A Humanlike Antibody Fv on a Helical PaREP1 Family Protein

An arginine on the surface of a helix is the most distinctive feature of this site: a long, positively charged side chain with greasy and small residues around it. It belongs to a PaREP1 family protein from Vulcanisaeta, and the binder is an antibody Fv, one heavy-chain and one light-chain variable domain. Every structure and every outcome here is computed by a model; nothing has been measured in a laboratory.

Target sequence: MIRRDEELIKYLRDELPSRVGGALNGDGASVLSELSKLCVEALNRSCNALGVECGGDELTNAWRVMERVVELSNEFVLARYMAIVASSNFIASRANPVIVGMLGRDLLTCIEKVRVIILRMVEEGRPWREIYGLG

Starting binder, heavy chain then light chain: VH: EVQLVESGGGLVQPGGSLRLSCAASGFILSLLSMHWVRQAPGKGLEWVASIDPDDGSTSYADSVKGRFTISADTSKNTAYLQMNSLRAEDTAVYYCARAFDLGTTKEERSLRLDYWGQGTLVTVSS VL: DIQMTQSPSSLSASVGDRVTITCRASQSISRGLAWYQQKPGKAPKLLIYSASTLQSGVPSRFSGSRSGTDFTLTISSLQPEDFATYYCQQGYSSPLTFGQGTKVEIK

Backbone model:
């Protein structure tokens, strides 16, 4: 069910943090858009390792993978971050700096939780909730 | 383009006070923690203080605790270091730096200072 | 607090030499170590984080490794522009702590 994938492990451990660092080198609307794209990318890269069929568009695939991550982790709050991801283009063109700061922090939290949960599951070959005794 | 610009350094007598500013541009200050690191002439680097602007939590080196206060004004994208009761051993170049780390688990923690300002010199002498 | 013991304090080497600098943590810091380069009159520059990950734009002649609490920065073929002081820094827990520095002088 959960497959070890060395390319995915390297991406989640090394490349994604670096790319997030680069996205933070912007201001205003570009930060929200870039962080959302990175969250979507991380989820799409995880399809095969988590046994998710990903034949749709990137956002649809990201929803499917996020649902699977929630199922394997019992981290139910993760699903609400997808609302920010899905609306990022609308928000990005309209957000003021305070709102960008608030939503940017939410996206950073989402990316980090997704990254750590998937990385650990793929490294161990086991659901997050079993590794940490969450049910 | 990411920039950090320190200001407010100068010559001050022992017991005096200074306020340093760190003006940030090219990134949103409230998304990252901000740090002050100092370097005495001819010496190594010493971490001084940090602030997480999101919840306002602060940390200080023992050598400055009770005398220095770090703060941030997110509306001005600027961090500050208020230095009171200055001593000769506080003489140093003061750098502000931003910290970045996506790893919140212990196995993944690697807080690092990816951008630094040019530094501002503080000299404490009679 | 976590002390970082860096060695050597200084070294001299020729262009083309392999240079090795070590840093030991007083307790486990997992992979939470960064390396910095500082040239005279300039701010430090991040080279390596998470013990072995190269920062973007850093030449591949720089590498880092970990064995337990011992960390190593290696410059595989020293270049004239690598004349500098190098610092390790643990980013595992507060307070952040730095090694004492290693000055690399080119013969």
């Amino acid at each position: 069910m959960i497959r070890r994938d060395e390319e995915l492990i390297k991406y989640l451990r090394d490349e994604l943090p670096s790319r997030v660092g680069g996205a933070l080198n912007g201001d205003g609307a570009s930060v929200l858009s870039e962080l959302s794209k990175l969250c979507v990318e991380a989820l799409n890269r995880s399809c095969n390792a988590l046994g998710v069929e990903c034949g749709g568009d990137e956002l649809t695939n990201a929803w499917r993978v996020m649902e699977r991550v929630v199922e394997l982790s019992n981290e139910f709050v993760l699903a609400r971050y997808m609302a920010i991801v899905a609306s990022s283009n609308f928000i990005a063109s309209r957000a003021n700096p305070v709102i960008v700061g608030m939503l940017g922090r939410d996206l950073l939290t989402c990316i980090e939780k997704v990254r750590v949960i998937i990385l650990r599951m793929v490294e161990e070959g086991r659901p997050w909730r079993e590794i940490y005794g969450l049910g | 383009e990411v920039q950090l610009v320190e200001s407010g350094g100068g010559l001050v007598q022992p017991g005096g006070s200074l306020r340093l500013s760190c003006a940030a541009s090219g990134f949103i200050l409230s998304l990252l923690s901000m740090h002050w690191v100092r370097q005495a002439p001819g010496k190594g680097l010493e971490w001084v203080a940090s602030i997480d602007p999101d919840d306002g939590s602060t940390s200080y080196a023992d050598s400055v605790k009770g005398r220095f206060t770090i703060s941030a004004d997110t509306s001005k994208n600027t961090a500050y270091l208020q230095m009171n009761s200055l001593r000769a051993e506080d003489t140093a170049v003061y750098y502000c730096a931003r910290a970045f780390d996506l790893g919140t688990t212990k196995e993944e923690r690697s807080l690092r200072l990816d951008y630094w300002g040019q530094g501002t010199l503080v000299t404490v002498s009679s | 607090d976590i002390q970082m013991t860096q060695s050597p304090s200084s070294l001299s080497a020729s262009v083309g030499d392999r240079v090795t600098i070590t840093c030991r943590a007083s307790q486990s810091i997992s992979r939470g170590l960064a390396w910095y380069q500082q040239k005279p009159g300039k701010a430090p520059k991040l080279l390596i984080y998470s013990a072995s990950t190269l920062q973007s734009g850093v030449p591949s002649r720089f590498s880092g490794s970990r064995s337990g609490t011992d960390f190593t920065l290696t410059i595989s073929s020293l270049q004239p522009e690598d004349f500098a002081t190098y610092y390790c820094q643990q980013g595992y827990s507060s307070p952040l702590t730095f090694g004492q520095g290693t000055k690399v002088e080119i013969k």

Residues are counted sequentially along each chain, not by an antibody scheme. The arginine is target R105. Near it lie a loop, N25 to G28, and helix residues including L108, E112, K113, I117, R120 and W128. In the starting model, heavy-chain D54 forms a salt bridge with R105, heavy-chain L31 packs beside it, and the long third heavy-chain loop (CDR-H3) covers the neighboring helices. This binder is the first template. A variant that scores above the template replaces it; otherwise the template stays.

The first variant carries the heavy-chain mutation G26P, in CDR-H1 facing the target loop. It is favored by the calculation and becomes the template. G26 shares a backbone-to-backbone hydrogen bond with target G26. P26 gives that up and packs on target D27, while heavy-chain F27 gains packing on N25. A likely reason is that the proline ring offers surface that glycine lacks.

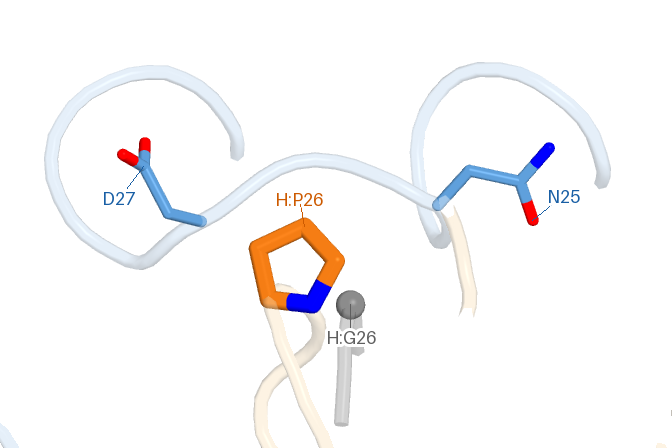
Heavy-chain G26P beside target N25 and D27, with the old side chain in gray, the new one in orange and target residues in blue. Throughout, dashed lines are the polar contacts of just the one model drawn; the text goes by what most predictions agree on, which may be fewer bonds.

Next comes heavy-chain P53T, in CDR-H2 near R105. Predicted binding is reduced, and P53 is kept. The proline makes only slight contact with R105, and the threonine makes no steady contact at all. Heavy-chain D54 now packs on R105 and heavy-chain Y115 gains a hydrogen bond to N25, but P26 loses D27 and L31 loses L108. With gains and losses so mixed, the contacts don't settle the reason.

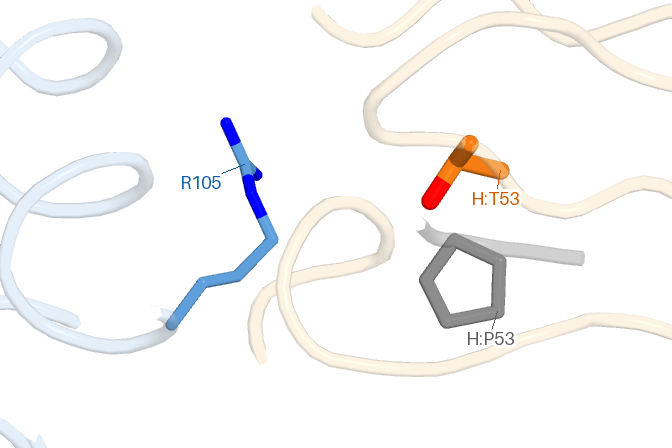
Heavy-chain P53T near target R105.

Heavy-chain T104N changes a CDR-H3 residue lying against target E112. This variant scores below the template, which stays as it was. T104 packs on E112; N104 instead makes a hydrogen bond to E112 through its backbone. Asparagine is more polar than threonine and has no methyl group, which may be why the packing is lost.

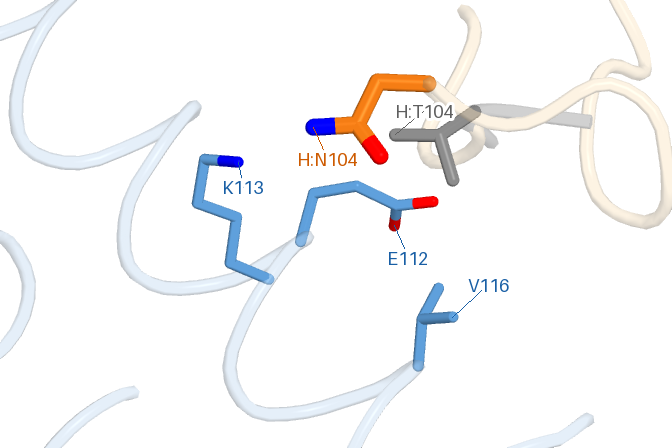
Heavy-chain T104N near target E112, K113 and V116.

Two positions earlier in the same loop, heavy-chain L102E puts an acid where a greasy side chain was. The calculation disfavors it, and L102 remains. The leucine packs on target P17, V20 and E112, whereas the glutamate keeps only P17. Heavy-chain D54 gains packing on R105, and P26 loses D27. The probable problem is a negative charge brought close to E112, which is also negative.

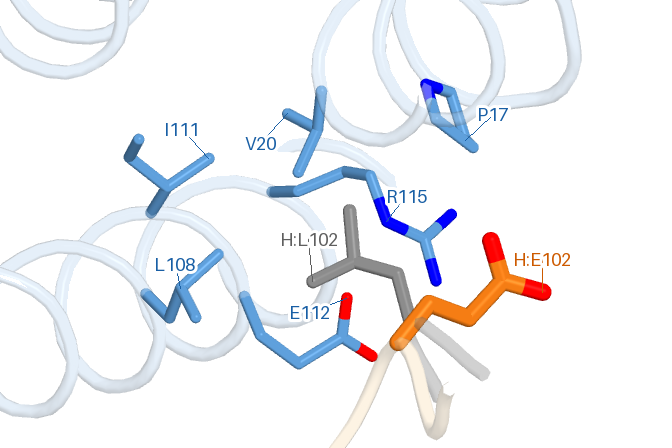
Heavy-chain L102E among target P17, V20, L108, I111, E112 and R115.

The following variant combines three heavy-chain mutations: I28T in CDR-H1, P53W in CDR-H2 and E108Y in CDR-H3. It scores far below the template and is dropped. In the template, I28 packs on target G28, P53 lightly meets R105, and E108 forms a salt bridge with R115. The model can't place the variant reliably, so its new contacts can't be read. Losing the charge of E108 may contribute, but the three effects can't be separated.

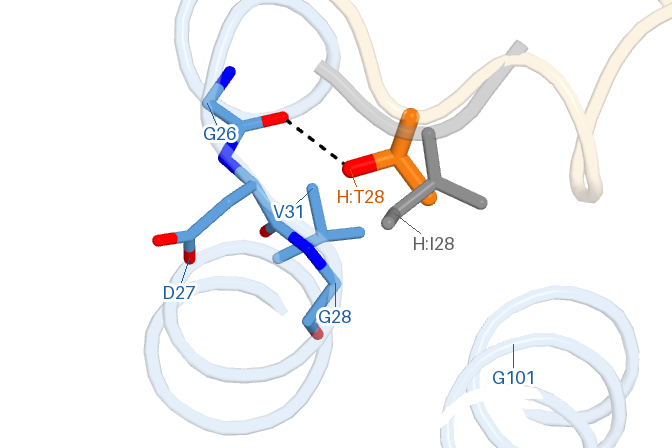
Heavy-chain I28T near target G26, D27, G28, V31 and G101.

Another triple change, heavy-chain L32Y, G103K and T104I, touches CDR-H1 and the middle of CDR-H3. Predicted binding is again greatly reduced, and the template is unchanged. There, L32 lightly meets target L24, G103 makes a backbone hydrogen bond to E112, and T104 packs on E112. Here too the variant has no dependable placement. A lysine near an acid looks attractive on charge alone, yet nothing here shows whether it helps or hurts.

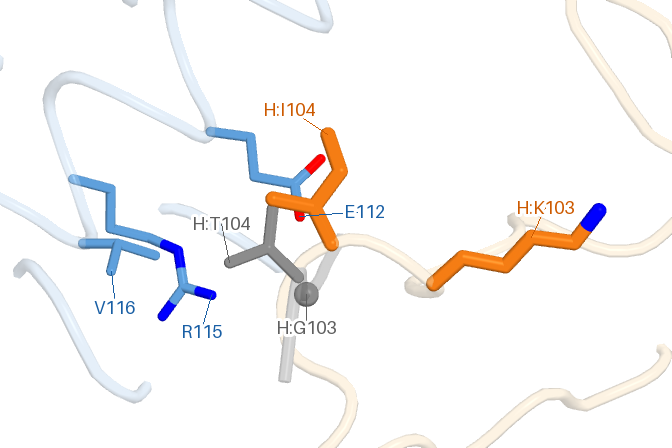
Heavy-chain G103K and T104I, laid onto the template's pose, near target E112, R115 and V116.

Heavy-chain D54Q replaces the CDR-H2 acid next to R105 with a longer, neutral side chain. Predicted binding is essentially unchanged, so D54 is retained. D54 has only slight contact with R105 in this template, while Q54 packs on it. The extra reach may offset the lost negative charge.

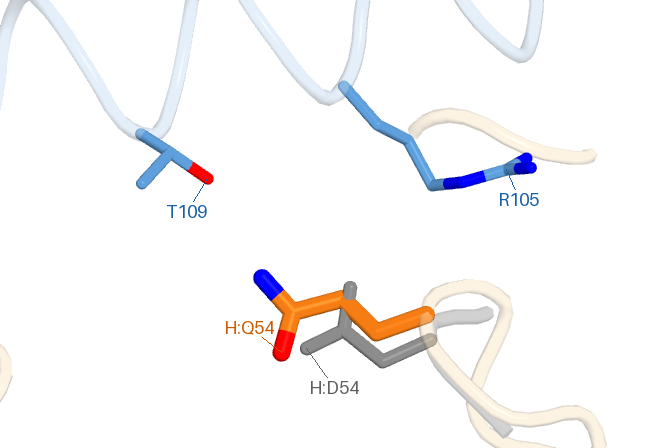
Heavy-chain D54Q near target R105 and T109.

Heavy-chain F100L shortens a CDR-H3 side chain that packs on target V20, G21 and L24. The variant scores above the template and replaces it. L100 itself keeps just a light contact with L24, but the whole binder shifts: heavy-chain T105 now packs on E75, I117 and W128, while F27 loses N25 and L31 loses L24 and V31. The smaller leucine may allow this new placement, in which the gains lie away from the mutation.

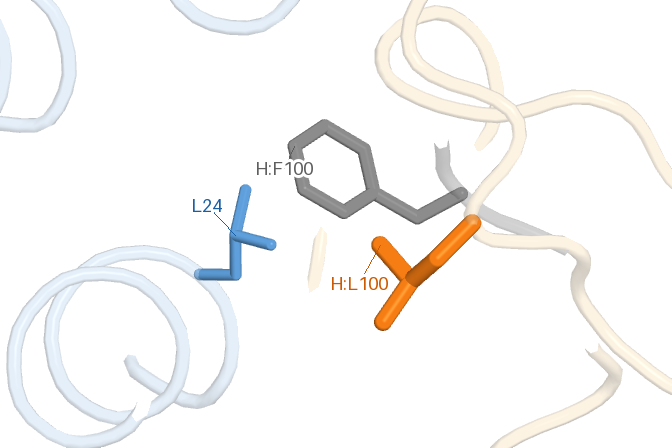
Heavy-chain F100L near target L24, with the old binder laid onto the new pose.

On this new template, heavy-chain G56L in CDR-H2 is combined with L102F and G103D in CDR-H3. The score is about level, and none of the three is carried forward. L102 packs on target L108 and E112; F102 packs on L108 and R105. Positions 56 and 103 have no steady contact before or after. Elsewhere, S30 gains a backbone hydrogen bond to R105 and T105 loses E75. One greasy side chain replacing another at 102 is consistent with the small effect, though the other two mutations could mask a difference.

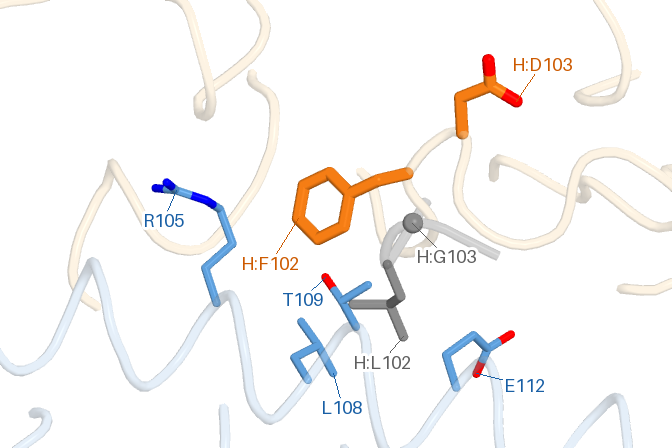
Heavy-chain L102F and G103D near target R105, L108, T109 and E112.

Heavy-chain L31S in CDR-H1 is tested together with L102I and G103I in CDR-H3. The combination is disfavored, and the template stands. L31 packs on target G101 and G104 and makes a backbone hydrogen bond to R105; S31 only grazes R105. I102 is left with a slight contact to E112, and I103 lightly meets T109 and K113. Serine's small polar side chain probably fills the space beside the glycines poorly, but the three mutations share the result.

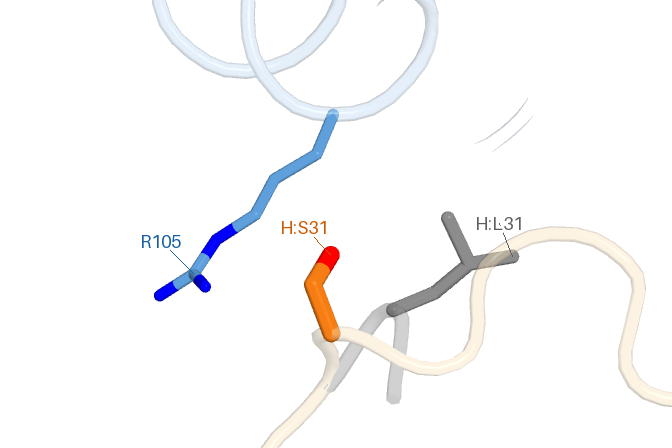
Heavy-chain L31S near target R105, with the old binder laid onto the new pose.

Attention turns to the light chain with R31D, in CDR-L1 near target R120. Predicted binding is reduced, and R31 stays. Two arginines side by side suggest repulsion, yet R31 packs on R120, and D31 has no steady contact with the target. Aspartate, although oppositely charged, is probably too short to replace that packing. Heavy-chain D54 gains R105, and T105 loses E75.

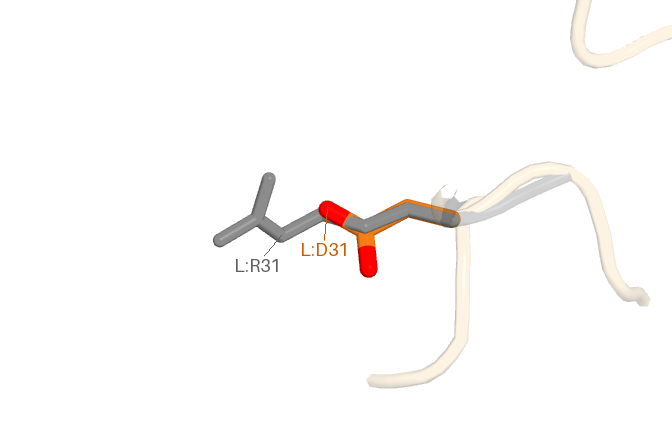
Light-chain R31D, with the old binder laid onto the new pose and no target residue close enough to be drawn.

Heavy-chain G103A adds a single methyl group in CDR-H3. It scores below the template, so the glycine is kept. Neither residue has steady contact with the target. F27, L31 and D54 gain packing on N25, V31 and R105, while T105 loses E75 and I117, and E107 moves away from the like-charged E75. The contacts at 103 don't explain the drop; the losses at T105 may matter.

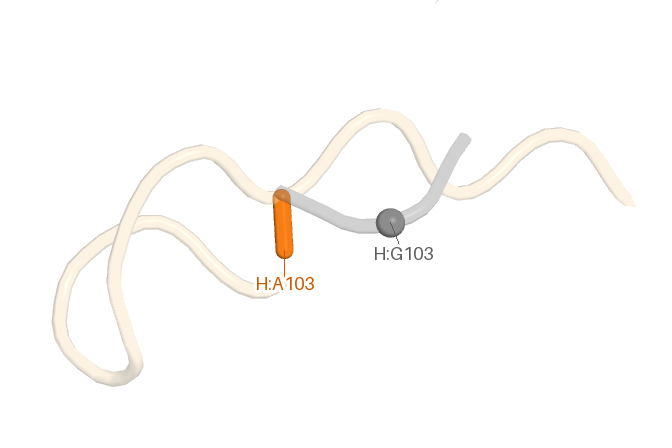
Heavy-chain G103A, with the old binder laid onto the new pose and no target residue close enough to be drawn.

The next variant joins heavy-chain P53G and G103D with light-chain T53N in CDR-L2. Predicted binding is improved, and all three mutations enter the template. G53 gives up packing on R105, and D103 still has no steady contact. Light-chain N53 lightly meets R13 and R115, where T53 met only R13. Around them, heavy-chain I28 gains D27, L31 and D54 gain R105, and T105 loses E75. Asparagine's polarity suits a place between arginines, but no single mutation can be given the credit.

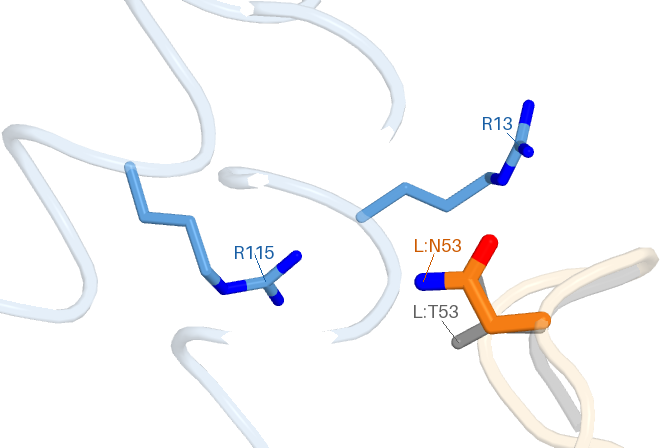
Light-chain T53N near target R13 and R115.

Three heavy-chain mutations follow: F27Y in CDR-H1, with T104L and T105F in CDR-H3. This variant is strongly disfavored, and the template holds. T104 packs on target T109, E112 and K113 and has a backbone hydrogen bond to K113; L104 keeps only E112 and K113. F105 retains the packing of T105 on K113, I117 and W128 and adds E75. Y27 makes fewer light contacts than F27, and P26 and I28 lose their packing on the target loop. One plausible reason is that the larger side chains crowd CDR-H3, though the contacts alone don't account for so large a fall.

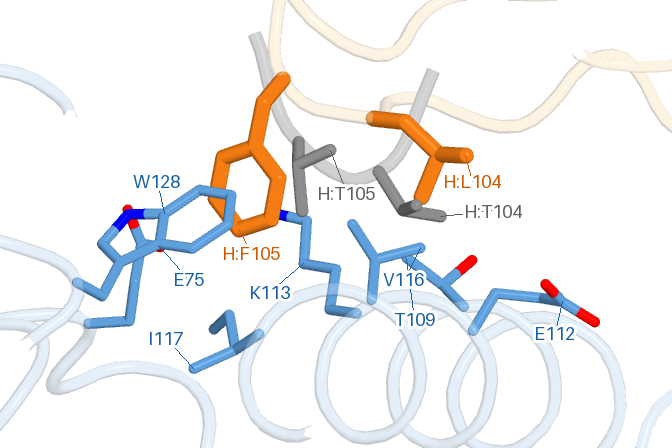
Heavy-chain T104L and T105F near target E75, T109, E112, K113, V116, I117 and W128.

Light-chain Y49M changes a framework residue near target R13, P17 and R115. It scores below the template, and Y49 is kept. The tyrosine touches all three lightly, while the methionine packs on P17 alone. L100 gains L24 and light-chain N53 gains R13, but P26 loses D27 and L102 loses R105. Tyrosine's polar, aromatic side chain may suit the two arginines better than a greasy methionine.

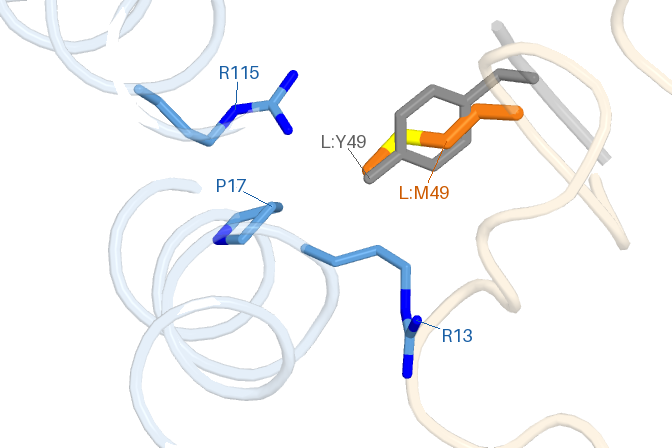
Light-chain Y49M near target R13, P17 and R115.

The best design is therefore the template carrying heavy-chain G26P, P53G, F100L and G103D with light-chain T53N. It is predicted to bind far better than the starting binder.

Final binder, heavy chain then light chain: VH: EVQLVESGGGLVQPGGSLRLSCAASPFILSLLSMHWVRQAPGKGLEWVASIDGDDGSTSYADSVKGRFTISADTSKNTAYLQMNSLRAEDTAVYYCARALDLDTTKEERSLRLDYWGQGTLVTVSS VL: DIQMTQSPSSLSASVGDRVTITCRASQSISRGLAWYQQKPGKAPKLLIYSASNLQSGVPSRFSGSRSGTDFTLTISSLQPEDFATYYCQQGYSSPLTFGQGTKVEIK

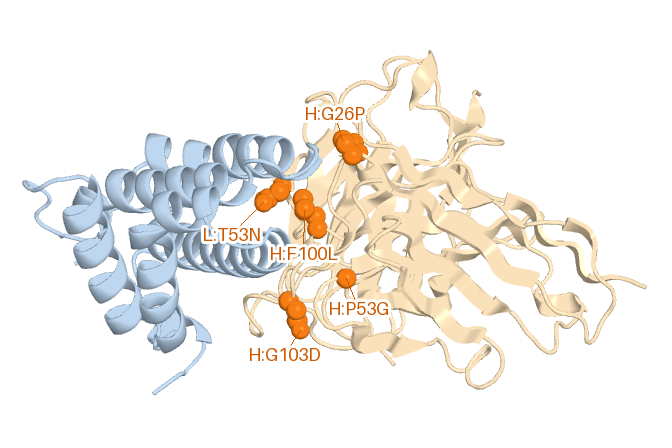
The whole final complex, with the target in pale blue, the binder in pale orange and the side chains that differ from the start as orange spheres.

What the predictions favor begins at R105. In the final model, heavy-chain D52 forms a salt bridge with it and D54 packs on it; at 54, glutamine does about as well. Beside R105, positions 31 and 102 appear to want greasy side chains. Glutamate at 102 is disfavored on its own, phenylalanine there is neutral within a combination, and serine at 31 appears only in a losing combination.

The target loop from N25 to G28 is met by heavy-chain V2, P26, I28 and R98, with proline at 26 favored by itself. Against E112 and K113, threonine at 104 is better than asparagine; isoleucine and leucine were tried only in combinations that lost heavily. T105 packs on K113, I117 and W128, and E108 forms a salt bridge with R120, so a modest side chain and an acid serve there. At 100, leucine is favored over phenylalanine.

On the light chain, arginine at 31 and tyrosine at 49 are each favored over the one alternative tried. Asparagine at light-chain 53, like glycine at heavy-chain 53 and aspartate at 103, rests on a shared success and remains less certain. The predictions advise against adding an acid near E112, shortening side chains that pack on the target, and judging a mutation by charge alone.